Student: The target is an XRE-family transcriptional regulator from Alphaproteobacteria, possibly just one domain: MKRTHPGALREILATNLRRIRAEKGLSQDALADLCEIDRTYISGVERGLRNVSIDTLERLATGLRLEPWLLIRRPDADR

The starting antibody Fv is: VH: QVQLQESGAEVMKPGASVKISCKATGYTRTSYMIEWMKQRPGGGLEYIGEIYLGNGVTYYNEKFKGKATFTADTSSNTAYMQLSSLTSEDSAVYYCARYRYMHFYWGQGTTLTVSS VL: DIELTQSPATLSVTPGDSVSLSCRASQSVSNHLHWYQQKSHEPPRLLIKYGKYPESGIPSRFSGSGSGTDFTLSINSVETEDFGMYFCGQTLQRQMTFGGGTKLEIK

The two are predicted to dock like this:
């Protein structure tokens, strides 16, 4: 039996990651280096194409000096 | 959780060099960065820079390039900061800190006194 | 570098007073601004992260507001254990910077 996936968190993560990376003035390459993650994987995450593991989420958050929940919160909740 | 233990207080003469250690203990199975901060008496914190314990990659605040040098011993989970050509302006408390999940886990601080 | 300017430099208050501490950034830090408390001979303690989110275990009398360049730490009904130094710090840039601090002291 094939399981469906919801997909909503991938879009949320992509939106938050693009915004926060831009706020910090980081290229995808620079973010990849900070997080020890492949640049093409970062691109895939920002396009909503990756099923990101909890460990990868933690790497992203650590490299960005964030708590991980900020990467998966609704993008416009804090205004 | 991770604890950071810094080396003890130092009293040094101008022109000398000193090496401050920061040993990470506790749950240390992941790569992480150690950040170094300076705090002069009655003053705020100054970011010196950082080192990644897993691969030794460093980043320095421009203000401290040539003053501070970071190294690490991954086998002992210890980061080091060497301060060179000491002057009285280097007298301060030096903290190492680890960032994890927005928590800065601070060492206890190393007091450096440079007196003539 | 992003400069953080804290005011006032000193607040002399009586326990029970409510106070506000200001932190102004020289350019926008979005919400990447945090508040720390430091007591004598201790490392800093995180109080408020991202301008407004209390750290776990922080008393509810502490609150933060603001974004961009202007941030406020509020203490509702100051208690005797609250006296000490308060710093803001920004993590927007890799080169973090901190304010010069506000000393909260007993009147």
């Amino acid at each position: 039996m094939k399981r469906t996936h919801p997909g909503a968190l991938r879009e949320i993560l992509a939106t938050n990651l693009r915004r926060i990376r831009a706020e910090k003035g980081l290229s995808q390459d620079a973010l990849a280096d900070l997080c020890e993650i492949d640049r093409t994987y970062i691109s895939g995450v920002e396009r909503g194409l990756r099923n990101v593991s909890i460990d990868t989420l933690e790497r992203l958050a650590t490299g960005l000096r964030l708590e991980p929940w900020l990467l998966i919160r609704r993008p416009d909740a804090d205004r | 959780q991770v604890q950071l233990q810094e080396s003890g207080a130092e009293v040094m003469k101008p022109g000398a060099s000193v090496k401050i250690s920061c040993k990470a203990t506790g749950y240390t199975r992941t790569s992480y960065m150690i950040e170094w901060m300076k705090q002069r008496p009655g003053g705020g914190l100054e970011y010196i820079g950082e080192i990644y314990l897993g691969n030794g990659v460093t980043y320095y605040n421009e203000k401290f390039k040539g003053k501070a040098t970071f190294t690490a011993d991954t086998s002992s989970n210890t980061a080091y900061m060497q301060l060179s050509s000491l002057t009285s302006e280097d007298s301060a408390v030096y903290y190492c800190a680890r960032y994890r999940y927005m928590h800065f886990y601070w060492g206890q601080g190393t007091t450096l006194t440079v007196s003539s | 570098d992003i400069e953080l300017t804290q005011s006032p430099a000193t607040l002399s208050v009586t326990p029970g007073d409510s106070v506000s501490l200001s932190c102004r950034a020289s350019q926008s830090v979005s919400n990447h601004l945090h508040w720390y408390q430091q007591k004598s001979h201790e490392p800093p303690r995180l109080l408020i992260k991202y301008g407004k989110y209390p750290e776990s275990g922080i008393p509810s009398r502490f609150s933060g507001s603001g974004s961009g360049t202007d941030f406020t730490l509020s203490i509702n009904s100051v208690e005797t254990e609250d006296f000490g130094m308060y710093f803001c710090g920004q993590t927007l840039q890799r080169q973090m910077t901190f304010g010069g601090g506000t000393k909260l002291e007993i009147k």

How does it sit?

Tutor: Every structure here is computed, and the binding verdicts come from scoring those models, not from measurement. Numbering is sequential along each chain; binder residues carry VH or VL, and unmarked residues are the target's.

VH Glu35 and VH Glu50 form salt bridges with Arg65, in a target loop, and VL Lys49 pairs with nearby Glu67. CDR-H3 reaches helical Glu58, while CDR-L1 and CDR-L3 meet Glu23 and Lys24 on another helix.

Student: The first round swaps VH methionine 33 to glutamine and VH arginine 100 to leucine. True or false: predicted binding weakens.

Tutor: False; it is roughly equal. VH Gln33 grazes Thr62 and Arg65, where methionine had no lasting contact. In CDR-H3, VH Leu100 gives up the salt bridge to Glu58, which therefore seems dispensable. The start remains the running best.

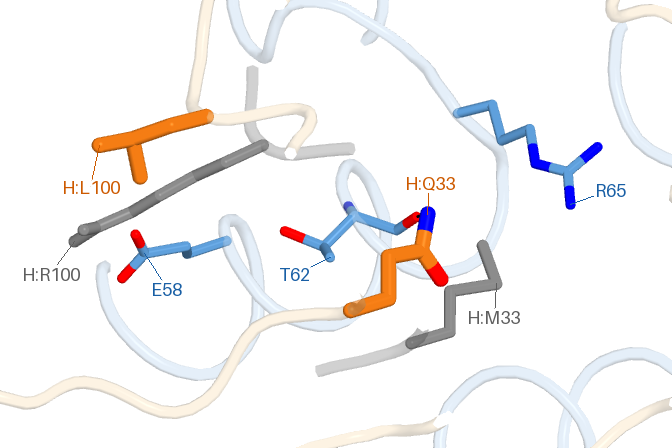
VH methionine 33 to glutamine and arginine 100 to leucine near Glu58, Thr62 and Arg65, with old side chains gray, new ones orange and target residues blue. Only one of the repeated predictions is pictured each time, with dashes for its possible hydrogen bonds; the description keeps to bonds found in a majority of the models.

Student: Do VH histidine 103 to glycine and VL tyrosine 50 to serine favour binding?

Tutor: The pair is predicted to make little difference. VH Gly103 comes just within reach of Glu67. VL Tyr50, in CDR-L2, hydrogen-bonds to the loop backbone and rests against Leu66 and Leu70, whereas serine only brushes Leu70. The contacts don't explain why that loss is tolerated.

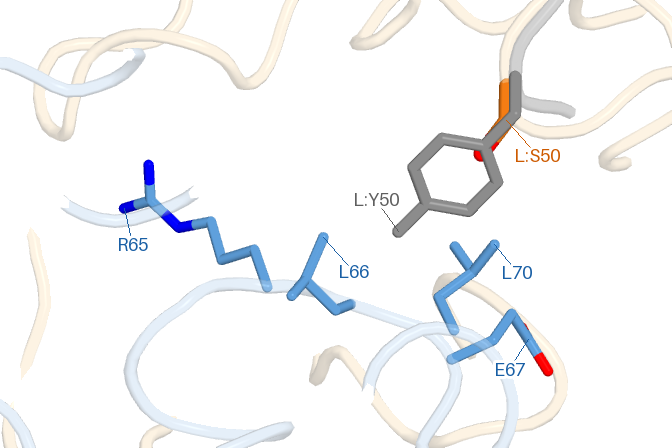
VL tyrosine 50 to serine, with Arg65, Leu66, Glu67 and Leu70.

Student: Is VL threonine 91 to valine, in CDR-L3, enhancing, neutral or detrimental?

Tutor: Detrimental, by prediction. Threonine's backbone hydrogen-bonds to Lys24, but the valine variant cannot be placed reliably. Valine has a similar shape without the hydroxyl, so that group may matter.

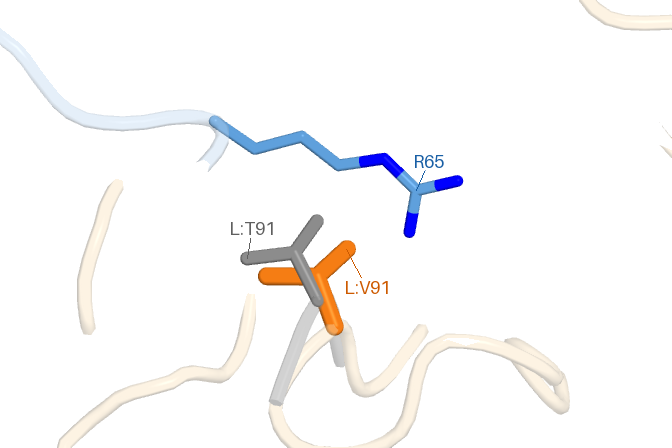
VL threonine 91 to valine, beside Arg65.

Student: True or false: VH glutamate 35 to tryptophan, in CDR-H1, loosens binding.

Tutor: False; modelled binding is about level. The salt bridge to Arg65 gives way to packing, and VL Arg94 now lies near that like charge. A broad ring against arginine may compensate.

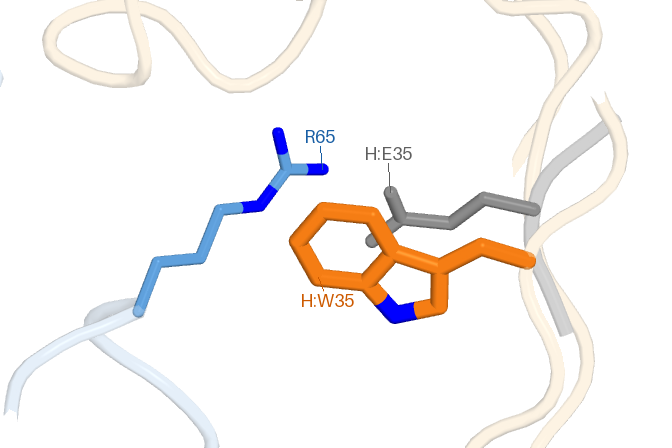
VH glutamate 35 to tryptophan, beside Arg65.

Student: Does VH serine 31 to asparagine, in the same loop, help or hinder?

Tutor: Neither, the models say. Serine only skims Glu36 and asparagine makes no lasting contact, suggesting a peripheral position.

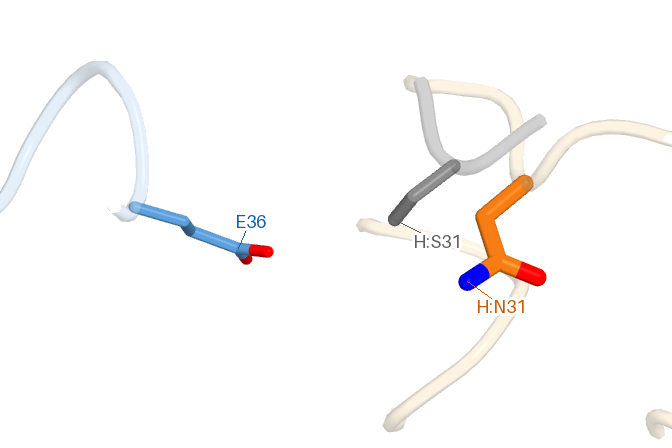
VH serine 31 to asparagine, near Glu36.

Student: How would you classify VL tyrosine 53 to asparagine, in CDR-L2?

Tutor: Enhancing in the prediction, so it becomes the running best. Tyrosine lies against Trp69 and hydrogen-bonds to Arg73 and Asp78; asparagine lets these go. Some contacts elsewhere also lapse, but VH Met33 now meets Thr62, and VH Tyr101 meets Glu67 and Trp69. Shedding the ring may let VH settle better.

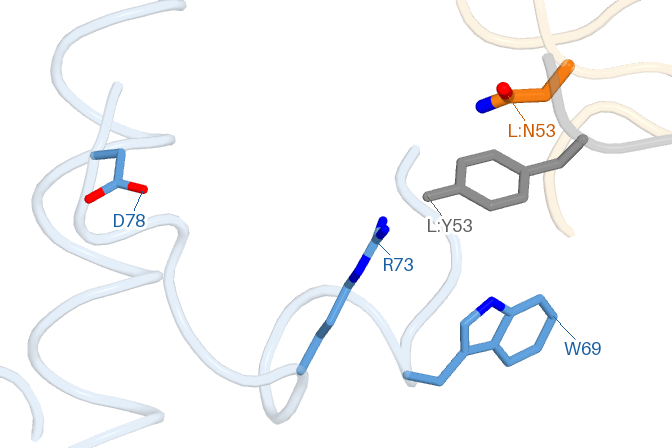
VL tyrosine 53 to asparagine, with Trp69, Arg73 and Asp78.

Student: True or false: VH methionine 33 to lysine with VH methionine 102 to isoleucine binds less tightly than the running best.

Tutor: False; predicted binding is tighter, and both carry forward. VH Lys33 has less contact with Thr62, and VH Ile102 packs against Glu67 as methionine did. VH Tyr52 and VH Asn55 gain contact with Glu36, although VH Tyr47 loses its bond to Arg65. The benefit may be indirect, and neither swap can claim it alone.

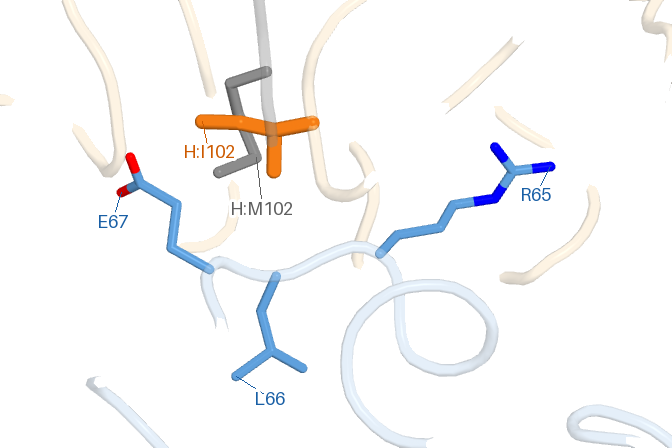
VH methionine 102 to isoleucine, with Arg65, Leu66 and Glu67.

Student: Does VH glutamate 35 to tyrosine favour binding?

Tutor: It disfavours computed binding. The Arg65 salt bridge becomes a glancing contact, and VL Tyr50 loses a hydrogen bond to Glu67. Unlike tryptophan in the earlier design, tyrosine seems to offer too little packing in exchange for the charge.

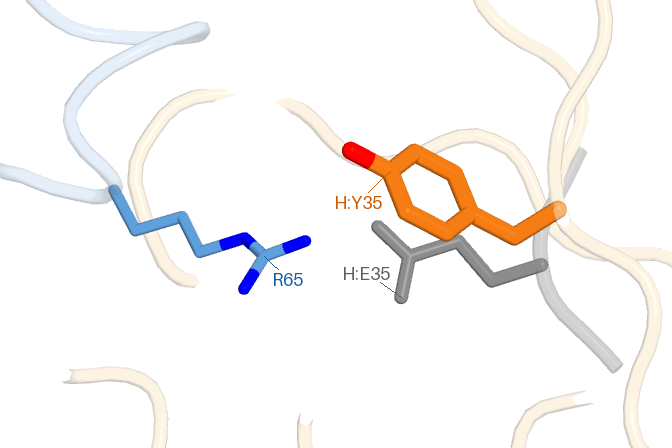
VH glutamate 35 to tyrosine, beside Arg65.

Student: Classify VL asparagine 31 to histidine with VL tyrosine 50 to phenylalanine.

Tutor: Neutral for predicted affinity. VL position 31 stays off the target. VL Phe50 cannot hydrogen-bond to Glu67 as tyrosine does, but lies against Leu66 and Leu70, so the hydroxyl appears optional here.

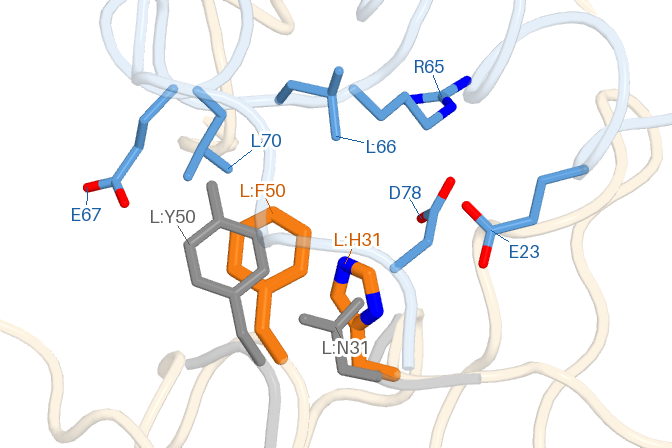
VL tyrosine 50 to phenylalanine and asparagine 31 to histidine, with Glu23, Leu66, Glu67 and Leu70.

Student: True or false: VH glutamate 35 to serine with VL tyrosine 50 to leucine weakens binding.

Tutor: True, and the predicted drop is large. The swaps remove side chains that bond to Arg65 and Glu67, and no dependable pose emerges. Each position has tolerated a change before, so weakening both holds on this loop may be too much, though their shares cannot be separated.

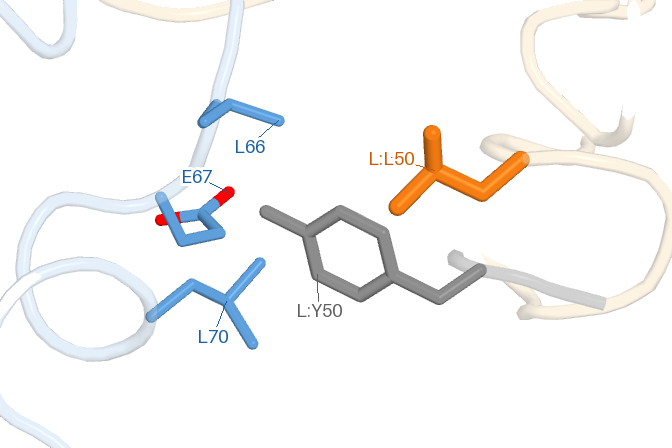
VL tyrosine 50 to leucine, with Leu66, Glu67 and Leu70.

Student: What does VL lysine 49 to isoleucine, in the framework, do for binding?

Tutor: It disfavours it in the models. Isoleucine still packs against Glu67 but cannot form the salt bridge, and VL Tyr50 loses a bond there too. Positive charge probably matters, especially with VL Glu55 close to that acid.

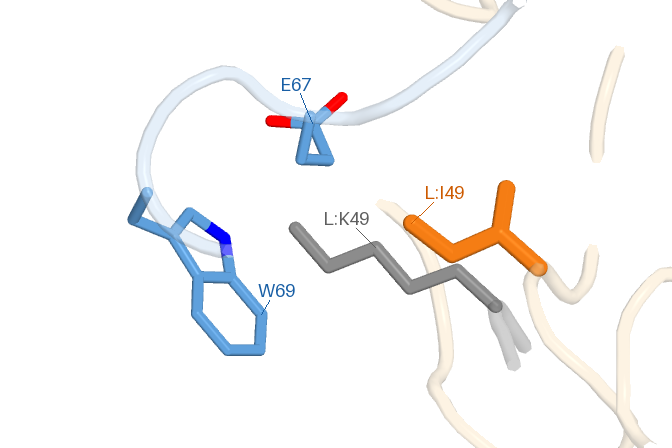
VL lysine 49 to isoleucine, with Glu67 and Trp69.

Student: Is VL threonine 91 to aspartate enhancing, neutral or detrimental?

Tutor: Detrimental to predicted affinity. Aspartate keeps threonine's backbone bond to Lys24 and its packing against Arg65, gaining no salt bridge, while VL Tyr50 loses a bond to Glu67. Considering valine too, the site seems to prefer a small, polar, uncharged residue.

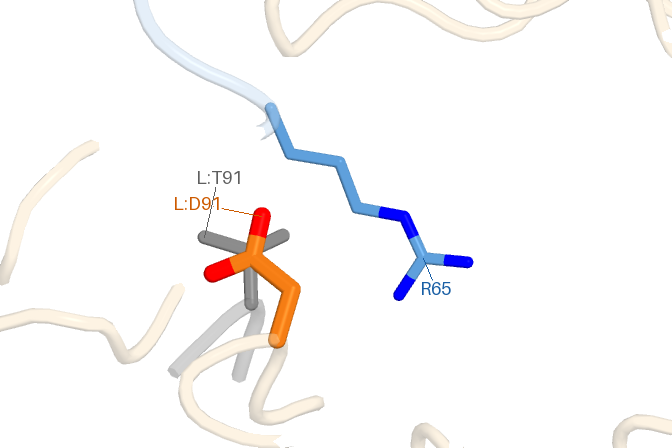
VL threonine 91 to aspartate, beside Arg65.

Student: True or false: VH tyrosine 52 to alanine together with VL threonine 91 to aspartate binds less tightly.

Tutor: True, as modelled. In CDR-H2, VH Ala52 no longer reaches Glu36, and VH Asn55 loses its bond there. VL Asp91 keeps Lys24 but leaves Arg65. Since aspartate is unfavourable alone, alanine's own cost is unclear.

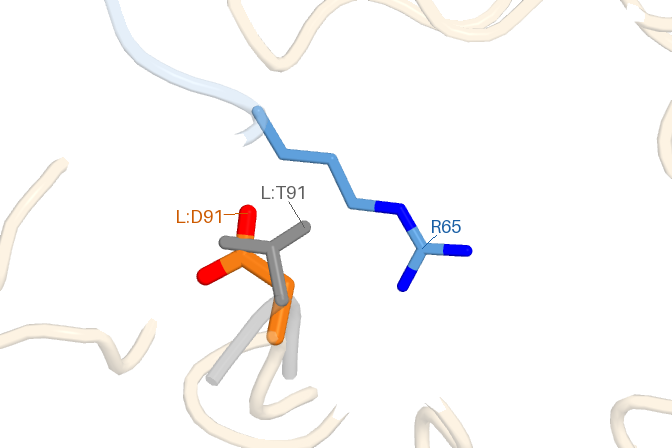
VL threonine 91 to aspartate in the double variant, beside Arg65.

Student: Do VH glutamate 35 to aspartate and VH glutamate 50 to tyrosine help or hinder?

Tutor: They hinder predicted binding. VH Asp35 preserves its salt bridge to Arg65, but VH Tyr50 trades its own for faint contact with Leu34 and Arg65. That lost charge is a plausible cause, though the shorter acid may contribute.

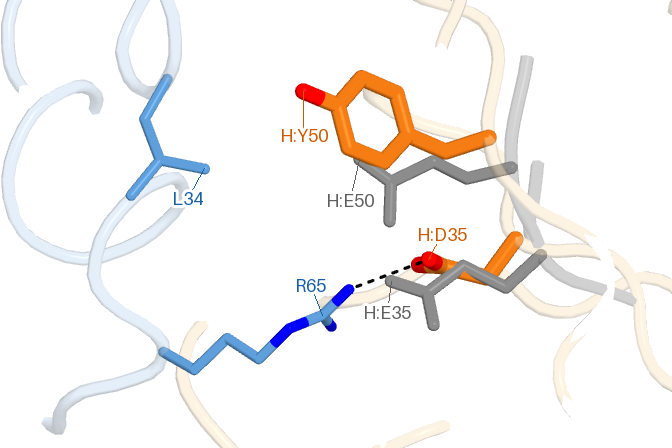
VH glutamate 35 to aspartate and glutamate 50 to tyrosine, with Leu34 and Arg65.

Student: How do you classify VL methionine 96 to leucine, in CDR-L3?

Tutor: Enhancing by computation, and it joins the running best. Both residues pack against Arg65, but CDR-H3 gains packing on Thr62, Arg65 and Leu66, while hydrogen bonds to Glu36 and Arg65 lapse elsewhere. Branched, less flexible leucine may seat the arginine more snugly.

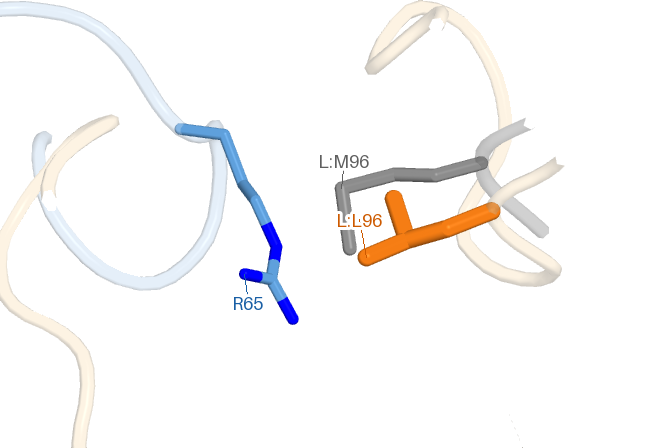
VL methionine 96 to leucine, beside Arg65.

Student: True or false: VH tyrosine 99 to asparagine with VH tyrosine 101 to tryptophan weakens binding.

Tutor: True, the prediction is weaker. VH Asn99 retains only slight contact with Thr62 and Arg65. VH Trp101 keeps the Glu58 hydrogen bond and reaches Trp69, but leaves Ala61 and Thr62. A looser fit on that helix may be responsible, through either swap or both.

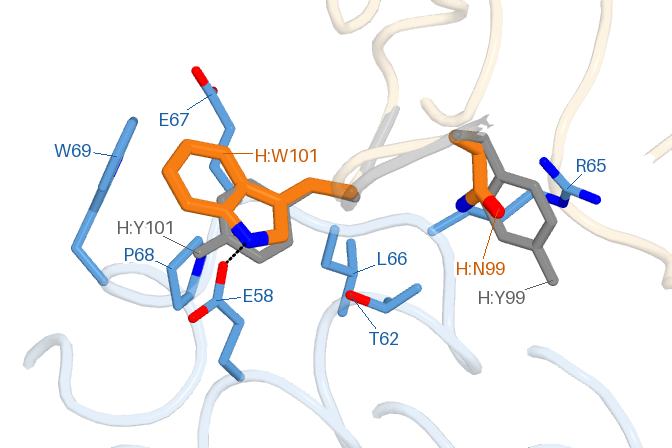
VH tyrosine 99 to asparagine and tyrosine 101 to tryptophan, with Glu58, Thr62, Arg65 and Trp69.

Student: Do VH tyrosine 99 to proline and VL histidine 32 to tyrosine favour binding?

Tutor: They favour modelled binding, and both enter the running best. VH Pro99 keeps Thr62, releases Arg65 and may stiffen CDR-H3. In CDR-L1, VL Tyr32 preserves the hydrogen bond to Glu23 and adds packing against Glu23 and Lys24, whose carbon stems suit a larger ring. Either swap could supply the gain.

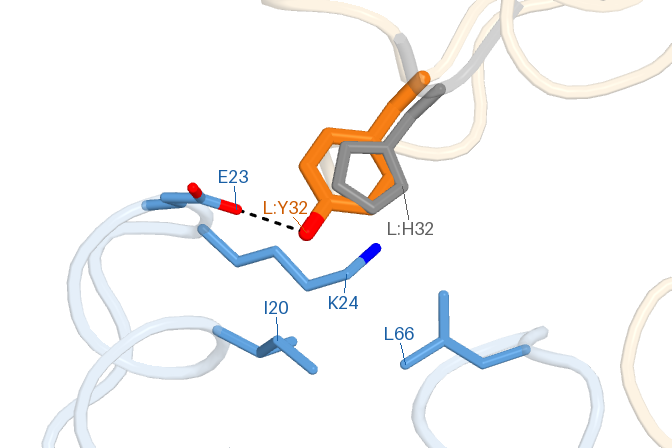
VL histidine 32 to tyrosine, with Ile20, Glu23, Lys24 and Leu66.

Student: Classify VH tyrosine 101 to arginine.

Tutor: Strongly detrimental in the prediction. Tyrosine hydrogen-bonds to Glu58 and packs against it, Ala61 and Pro68. With arginine the binder adopts another pose, putting this residue by Leu34, Cys35 and the like charge of Arg59. The ring appears to anchor the original orientation.

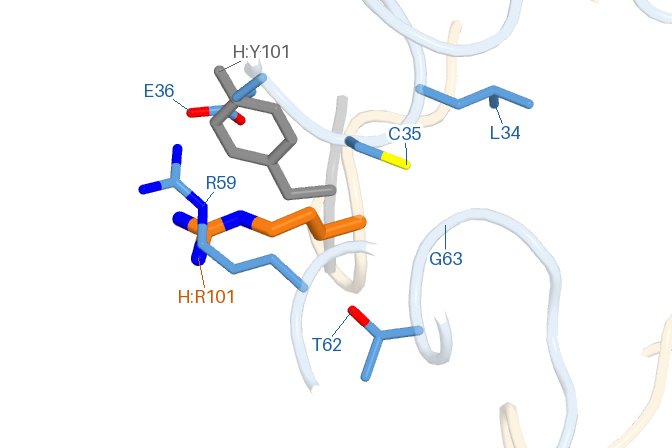
VH tyrosine 101 to arginine, with the old binder overlaid on the new pose near Leu34, Cys35 and Arg59.

Student: Which design comes out best overall?

Tutor: The one carrying VH Lys33, Pro99 and Ile102 with VL Tyr32, Asn53 and Leu96. Its interface is modelled confidently, and it is predicted to bind far better than the start: VH: QVQLQESGAEVMKPGASVKISCKATGYTRTSYKIEWMKQRPGGGLEYIGEIYLGNGVTYYNEKFKGKATFTADTSSNTAYMQLSSLTSEDSAVYYCARPRYIHFYWGQGTTLTVSS VL: DIELTQSPATLSVTPGDSVSLSCRASQSVSNYLHWYQQKSHEPPRLLIKYGKNPESGIPSRFSGSGSGTDFTLSINSVETEDFGMYFCGQTLQRQLTFGGGTKLEIK

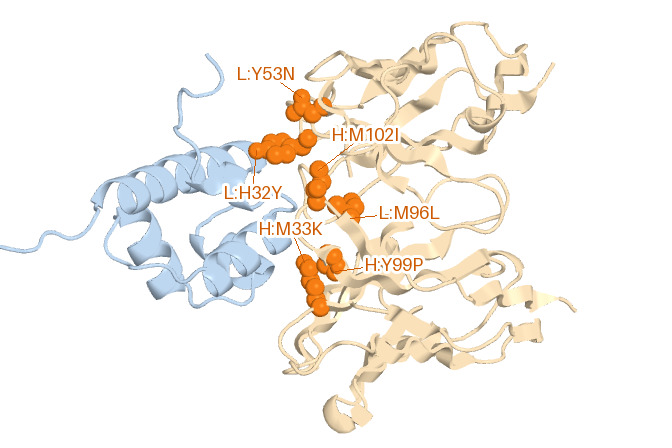
The final complex, with the target pale blue, the binder pale orange and side chains that differ from the start as orange spheres.

Student: So what does this target want from a binder?

Tutor: The predictions favour a close fit around its Arg65 to Glu67 loop. Arg65 suits an acid at VH 35, leucine at VL 96 and threonine at VL 91. Glu67 wants a positive partner at VL 49, with an aromatic at VL 50 a safe neighbour. On the helices, the models favour tyrosine at VH 101 against Glu58, Ala61 and Pro68, and the pairing of VL Tyr32 at Glu23 and Lys24 with VH Pro99 at Thr62. At VL 53, asparagine outdoes tyrosine despite touching less.

They argue against arginine at VH 101, valine or aspartate at VL 91, and removing charges near Arg65 or Glu67 without compensating packing, especially when both sides of that loop are weakened together.